# Side-chain changes in a minibinder against a MobA-like NTP transferase domain protein

The target is a MobA-like NTP transferase domain-containing protein from Actinomycetes, and the sequence used may represent a single domain. The binding site consists of a largely hydrophobic strand and the helices and loops around it.

Target sequence: MDAVGSRELVGLVLAAGAGRRAGGPKALRRDAEGVPWVERAVRRLDAAGCGRVLVVLGAGAERARDLVPATATVLVAAAWQAGLSASLRAGLVAAEGVASLITLVDLPDEPPSVGARLLAQAPPEPGVLARAVFDGRPGHPVLVGSDYWPTLLASVHGDSGARDLLLAEGVRGIECGDLWSGVDRDGPR

Starting sequence of the 67-residue minibinder: MRKFPDETLEDIRIRYYDGSNGSGPAYAVIYKLRLKKTGATKRIIILGLPTKEEAEAKLAEVRELYR

Here is the predicted structure of the unmutated complex.
Amino acid sequence: MDAVGSRELVGLVLAAGAGRRAGGPKALRRDAEGVPWVERAVRRLDAAGCGRVLVVLGAGAERARDLVPATATVLVAAAWQAGLSASLRAGLVAAEGVASLITLVDLPDEPPSVGARLLAQAPPEPGVLARAVFDGRPGHPVLVGSDYWPTLLASVHGDSGARDLLLAEGVRGIECGDLWSGVDRDGPR
Amino acid sequence: MRKFPDETLEDIRIRYYDGSNGSGPAYAVIYKLRLKKTGATKRIIILGLPTKEEAEAKLAEVRELYR
Repeated sequence: MDAVGSRELVGLVLAAGAGRRAGGPKALRRDAEGVPWVERAVRRLDAAGCGRVLVVLGAGAERARDLVPATATVLVAAAWQAGLSASLRAGLVAAEGVASLITLVDLPDEPPSVGARLLAQAPPEPGVLARAVFDGRPGHPVLVGSDYWPTLLASVHGDSGARDLLLAEGVRGIECGDLWSGVDRDGPR
Repeated sequence: MRKFPDETLEDIRIRYYDGSNGSGPAYAVIYKLRLKKTGATKRIIILGLPTKEEAEAKLAEVRELYR
């Protein structure tokens, strides 16, 4: 039997974006205390229960890799300029196991309890498809079973991440608004 | 010409992925960076290179950054 824990569940941090609107690559950003957003994202997925965490870099990767905790694997999406789809593709190519818990780097204040609730209510298995919802608004993380990875890899393009697949397949929304407001770092809520 | 004087490049290689996971065939460049001050290492994988020629070019580019 496999080792105890979530080694069959891979966490995936999408951090390849250029951050065109505000000050450059998102993977280089830090919170008010100086903690890198990528570090917070890795620790968030680890605390939620992911046994492995992969971080997908692109814009600014040569500098950003130093901000990624040693416990995570650094992936660089060679085609990151093509948009979010290239980042997701790189992450899914490297993913192994039965499911991935996918988050964005620009959610530094999201608590790990959001991902933990997803995993408790939609246990990881090859057919799982769930996402966090905040007072009805869809958000991250997204839990995608391995049965969906080939479909995602075949269907993603441009800046479209998993959104089109989630809509088409009827993703299960799991309400998390009691745990966090869902507000990202781009503005107040 | 040194771009990153505090790090040493190790174990750089090309790996081929045949697309058995639905991604289609592609190449990766895989390497390790060692921080000179602490000896700590970090593994880097550059994914999504569509041809061997592009992977060889990327590998050469990485080597030049750490010469």

In the starting complex, the binder's fourth strand pairs with the target through backbone hydrogen bonds to V74, V76 and A78. Nearby, one target helix presents the charged residues E62, R65 and D66, while other helical positions offer the nonpolar A90, V93 and L153.

All structures and effects on binding are computed, and none has been tested by experiment. Each trial alters the current lead, meaning the best design so far, and is compared with it.

## Trial 1: R43->W

Introducing R43->W is predicted to leave binding about the same. Binder R43, on the fourth strand, only grazes target V74, whereas W43 forms a backbone hydrogen bond with it. Elsewhere, binder F4 and I45 gain packing against target R65 and T73, respectively, and binder R15 forms a salt bridge with target E96, but binder I46 loses contact with target V76. These shifts bring no clear net benefit, and R43 is retained.

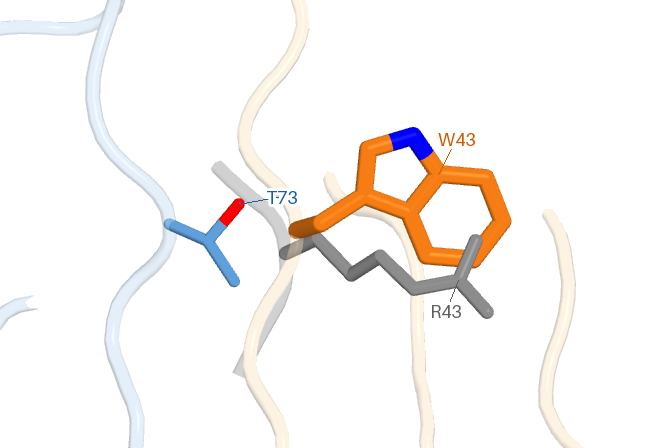
R43->W near target T73, with the old side chain in gray, the new one in orange and the target in blue. These views use one predicted model apiece and draw its polar contacts as dashes; the text goes by what most predictions agree on, which may be fewer bonds.

## Trial 2: K42->H

The prediction for K42->H places it below the current lead. Binder K42, also on the fourth strand, hydrogen-bonds to the backbone of target R65 and V68 and lies against V74. The variant cannot be placed reliably on the target, so its contacts are uncertain. Histidine is shorter, stiffer and usually uncharged, and probably cannot reach the backbone carbonyls as lysine does. K42 stays.

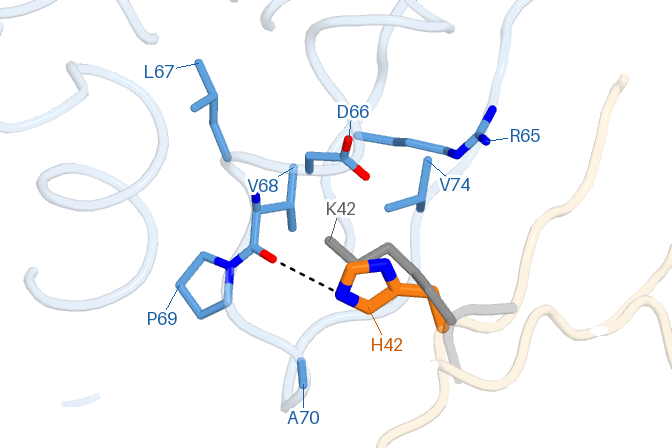
K42->H beside target residues R65 through A70 and V74.

## Trial 3: K42->P

The K42->P variant is predicted to bind more weakly than the current lead. Again, no dependable bound arrangement emerges. Proline has no donor to replace lysine's hydrogen bonds to target R65 and V68, and its ring may also distort the binder strand. The change is not kept.

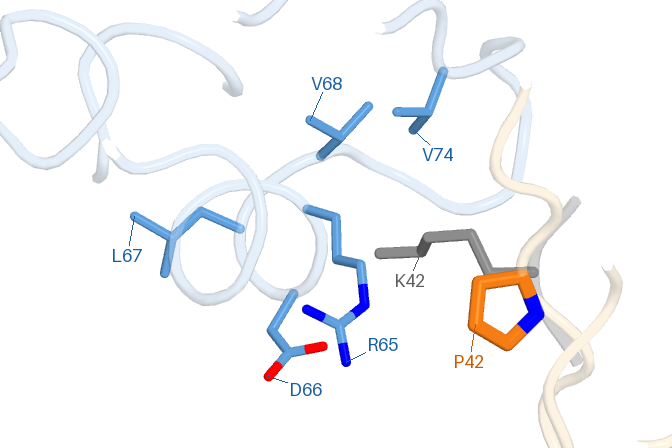
K42->P laid onto the earlier design's pose, with target R65, V68 and V74.

## Trial 4: L47->R

If the binder acquires L47->R, the complex is expected to be far less stable. Binder L47 nestles against target L75 and A90, while its backbone pairs the fourth strand with target V76 and A78. How the arginine variant sits is unresolved. A plausible explanation is that burying a charge in this nonpolar patch is costly and unsettles the adjacent strand pairing. L47 remains.

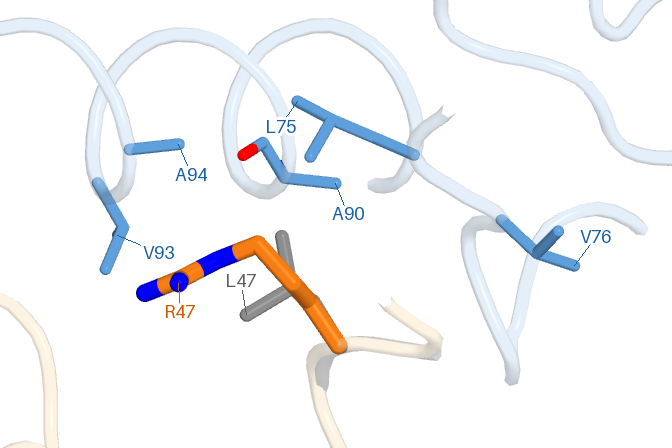
L47->R among target L75, V76, A90, V93 and A94.

## Trial 5: G24->P

Introducing G24->P is predicted to strengthen binding. Binder G24 lies in a loop and has no persistent contact with the target, while proline lightly brushes target R89. So small a contact hardly explains the gain. Proline restricts the backbone far more than glycine and may hold the loop in a shape suited to binding. P24 is carried forward.

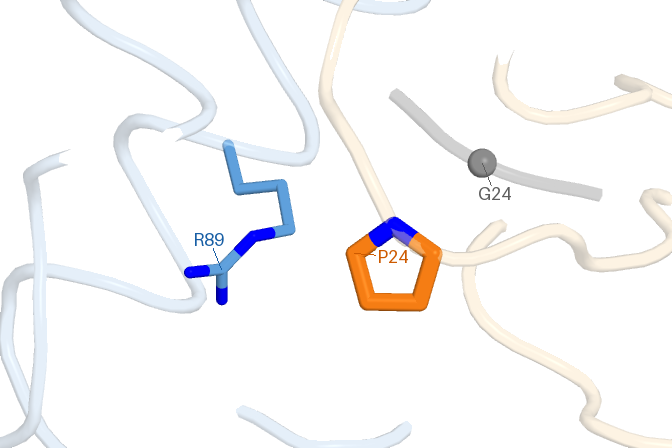
G24->P next to target R89.

## Trial 6: S23->A

The computed ranking puts S23->A above the current lead. Both serine and alanine at this binder loop position rest against target R89 and L153, but in the variant, binder G22 adds a backbone hydrogen bond to target A154. A methyl group likely suits the leucine and the aliphatic stem of the arginine better than a hydroxyl does, and may let the loop settle closer. A23 joins P24 in the current lead.

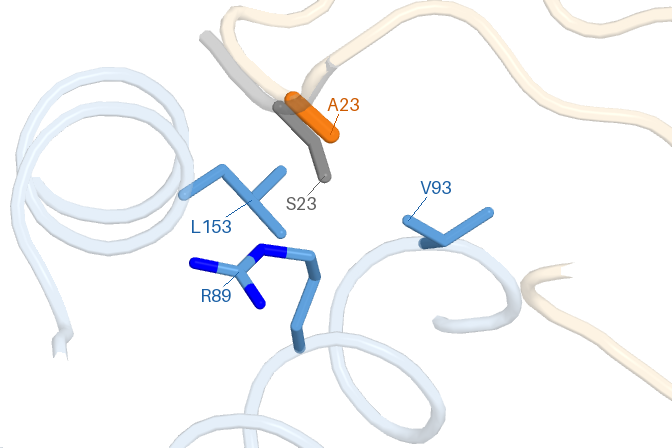
S23->A with target R89, V93 and L153.

## Trial 7: P5->F

For the P5->F variant, modeled binding is on par with that of the current lead. Neither residue at this binder loop position keeps a contact with the target, so the aromatic ring adds no packing. Binder E61 also comes near the similarly charged target E62, without an evident net cost. P5 is retained.

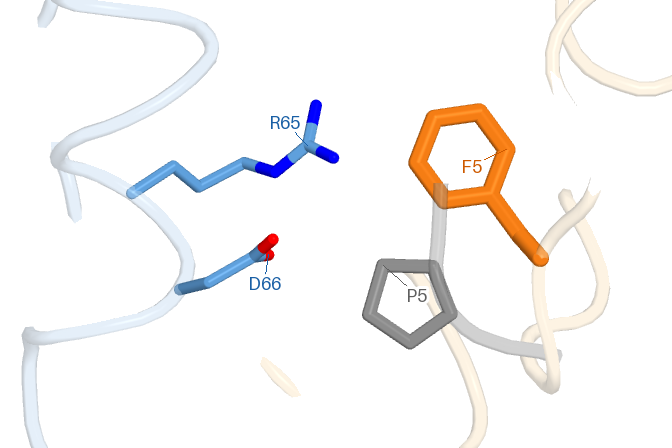
P5->F shown with target R65 and D66.

## Trial 8: K42->T

With K42->T in the binder, the complex is predicted to be much less stable. Threonine makes only marginal contact with target V74 and loses both hydrogen bonds to the backbone of target R65 and V68. Binder E61 again approaches target E62, but that also occurs in trial 7, so the lost lysine contacts are the likelier cause. Threonine can donate a hydrogen bond, yet it appears too short to do so here. The change is dropped.

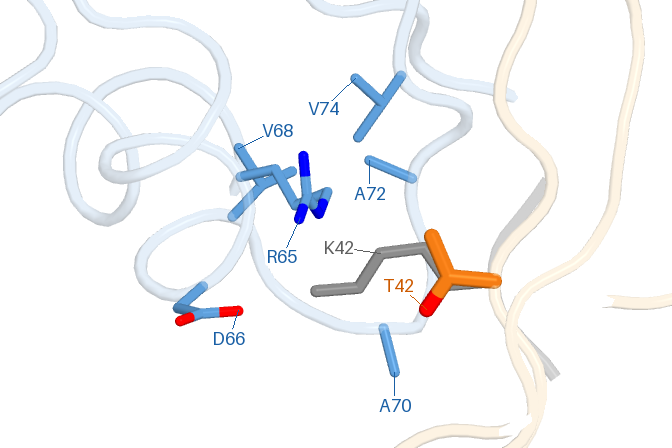
K42->T with target R65, V68, A70 and V74.

## Trial 9: R2->I/F4->Y/R67->A

Introducing R2->I/F4->Y/R67->A is expected to leave binding essentially as it is. All three binder positions lie in loops. Y4 packs against target R65, which F4 only skims, while positions 2 and 67 have no lasting target contact before or after. The added packing brings no clear gain in this combination, although the individual effects cannot be separated. None of the three is kept.

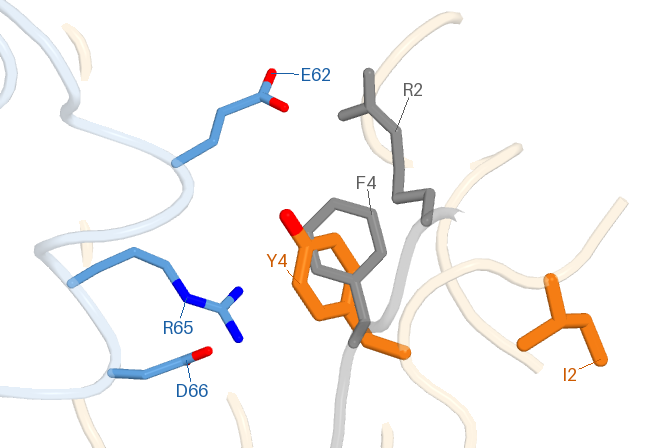
F4->Y and R2->I with target E62, R65 and D66.

## Trial 10: I45->M

The prediction ranks I45->M above the current lead. Binder position 45, in the middle of the paired strand, keeps its backbone hydrogen bonds to target V74 and V76. Isoleucine packs against target T73 and L75, whereas methionine contacts L75 and A94. The longer, unbranched side chain apparently bridges the target's strand and neighboring helix, filling nonpolar space that isoleucine cannot reach. M45 is carried forward.

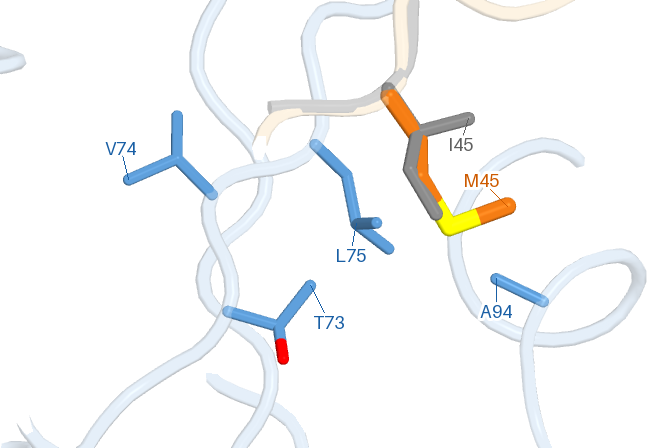
I45->M with target T73, V74, L75 and A94.

## Trial 11: K42->D

The K42->D variant has far weaker predicted binding than the current lead. Aspartate keeps none of lysine's contacts with target R65, V68 and V74. The neighboring binder R43, which in the current lead touches target T73 and forms a backbone hydrogen bond with V74, loses both interactions. A short carboxylate cannot donate to backbone carbonyls and probably repels them, loosening this end of the strand. K42 stays.

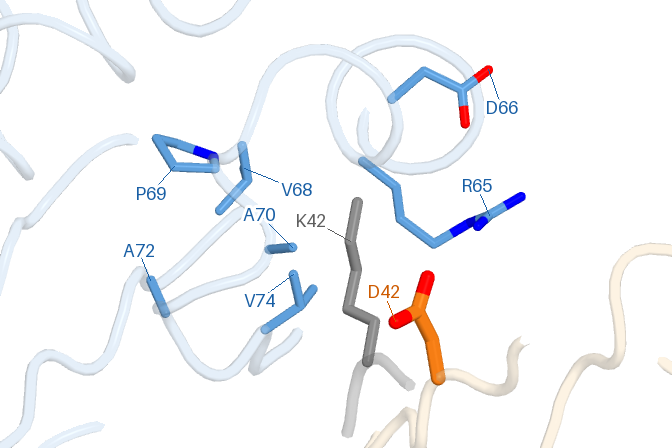
K42->D shown with target R65, D66, V68 and V74.

## Trial 12: Y66->F

If the binder takes on Y66->F, the modeled complex is about as stable as before. Y66, on the binder's helix, hydrogen-bonds to target R65. Phenylalanine lacks the hydroxyl and retains only a faint contact. The bond therefore seems to contribute little, perhaps because water can replace it. The current lead keeps Y66.

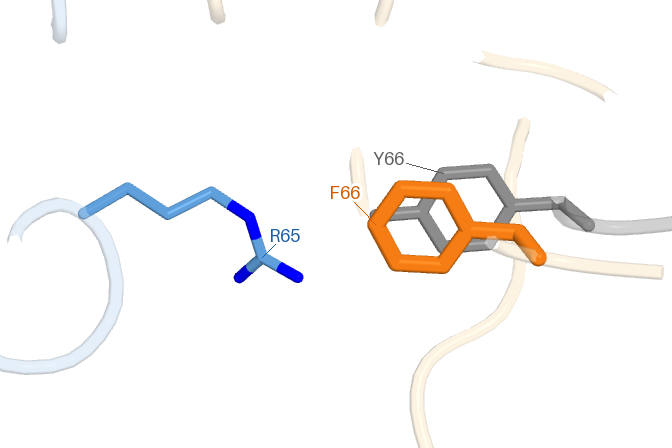
Y66->F beside target R65.

## Trial 13: I44->A

Introducing I44->A is predicted to weaken binding. Binder I44, on the fourth strand, packs against target R65 and V74, whereas alanine scarcely reaches V74. Binder K42 also loses its hydrogen bonds to the backbone of target R65 and V68 and sits near the positive charge of R65. A like-charge pairing of binder E7 with target D66 disappears, but evidently does not compensate. Isoleucine's bulk may both cover the target surface and help position K42, and I44 is retained.

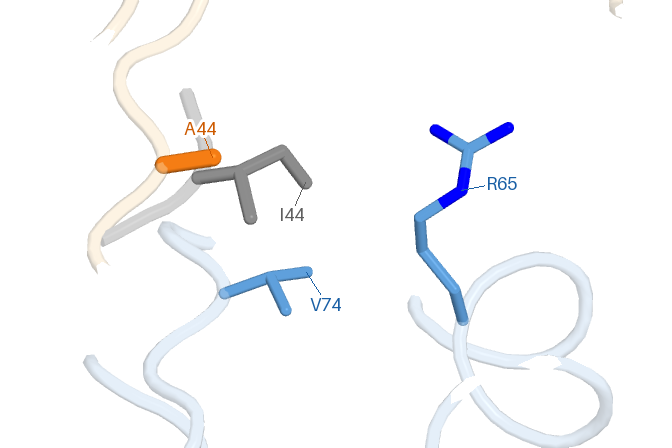
I44->A with target R65 and V74.

## Trial 14: K42->W

The computed result for K42->W falls far below the current lead. Tryptophan rests against target A70, giving up the hydrogen bonds to target R65 and V68 and the packing on V74. Bulk thus appears no substitute for a slender chain with a positively charged donor at its tip, which all five replacements lack. The change is not kept.

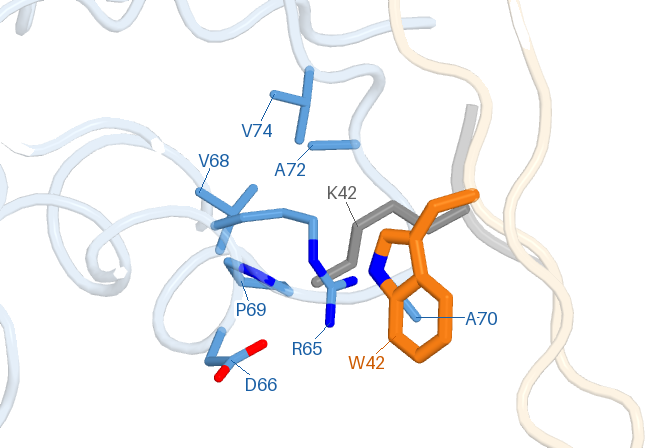
K42->W with target R65, V68, A70 and V74.

## Trial 15: I46->W

The I46->W variant is predicted to bind about as well as the current lead. At this position on the binder's fourth strand, both side chains lie against target V76. The larger ring is accommodated but finds no additional partner, which may explain the lack of gain. I46 remains.

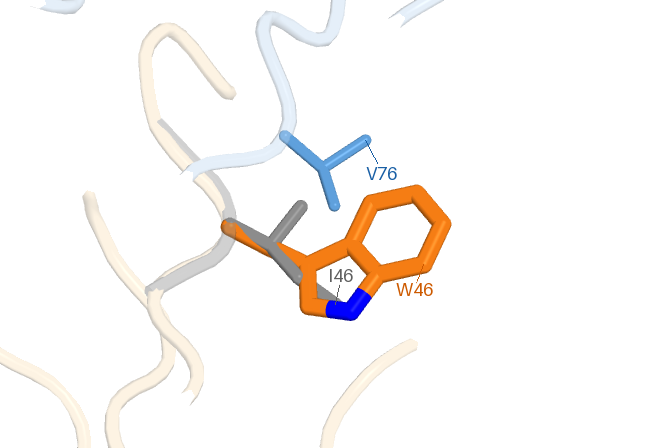
I46->W next to target V76.

## Trial 16: R2->I/L33->A/L65->Q

If the binder acquires R2->I/L33->A/L65->Q, the complex is expected to be more stable. In the current lead, binder loop residue R2 forms a salt bridge with target E62, and I2 replaces this with packing on the same residue. On the third strand, A33 gives up most of L33's contact with target R65. On the binder's helix, Q65 gains a hydrogen bond to target E62, where L65 has no regular contact.

The new polar bond is a plausible contributor, but no variant isolates any of these changes. R2->I also appears in trial 9, with different companions and in a different background. All three are carried forward.

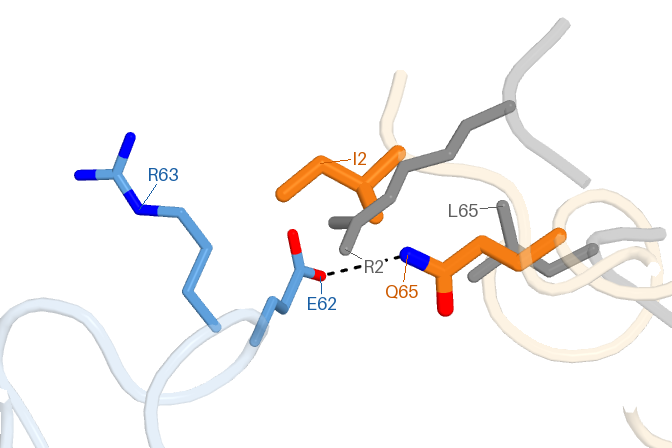
R2->I and L65->Q with target E62 and R63.

## The resulting design

The best design overall is the variant from trial 16. It carries R2->I/S23->A/G24->P/L33->A/I45->M/L65->Q, ranks far above the start in the predictions and has a confidently modeled interface.

Final sequence: MIKFPDETLEDIRIRYYDGSNGAPPAYAVIYKARLKKTGATKRIMILGLPTKEEAEAKLAEVREQYR

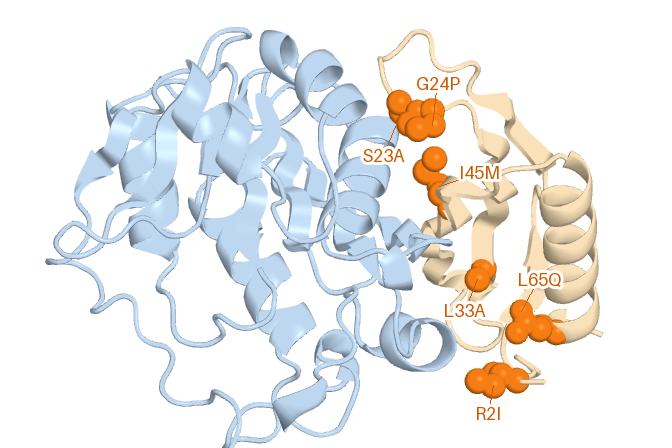
The whole final complex, with the target in pale blue, the binder in pale orange and side chains that differ from the start as orange spheres.

## What the target wants from a binder

The predictions favor a binder strand paired with the backbone of target V74, V76 and A78 and secured by well-fitted side chains. Binder position 42 calls for lysine, which reaches the backbone of target R65 and V68. Along the same strand, the preferred residues are nonpolar: isoleucine at 44 against target R65 and V74, methionine at 45 spanning target L75 and A94, and leucine at 47 against target L75 and A90.

Beside the strand, the models prefer a small nonpolar residue at binder position 23 and proline at 24, in the loop that meets target R89, L153 and A154. Binder I2, A33 and Q65 are favored as a set, near target E62 and R65. New aromatic residues at binder positions 5, 43 and 46 are tolerated without clear benefit, and the hydroxyl of binder Y66 appears dispensable. The predictions argue against replacing binder K42, trimming I44 to alanine or placing a charged residue such as arginine at position 47.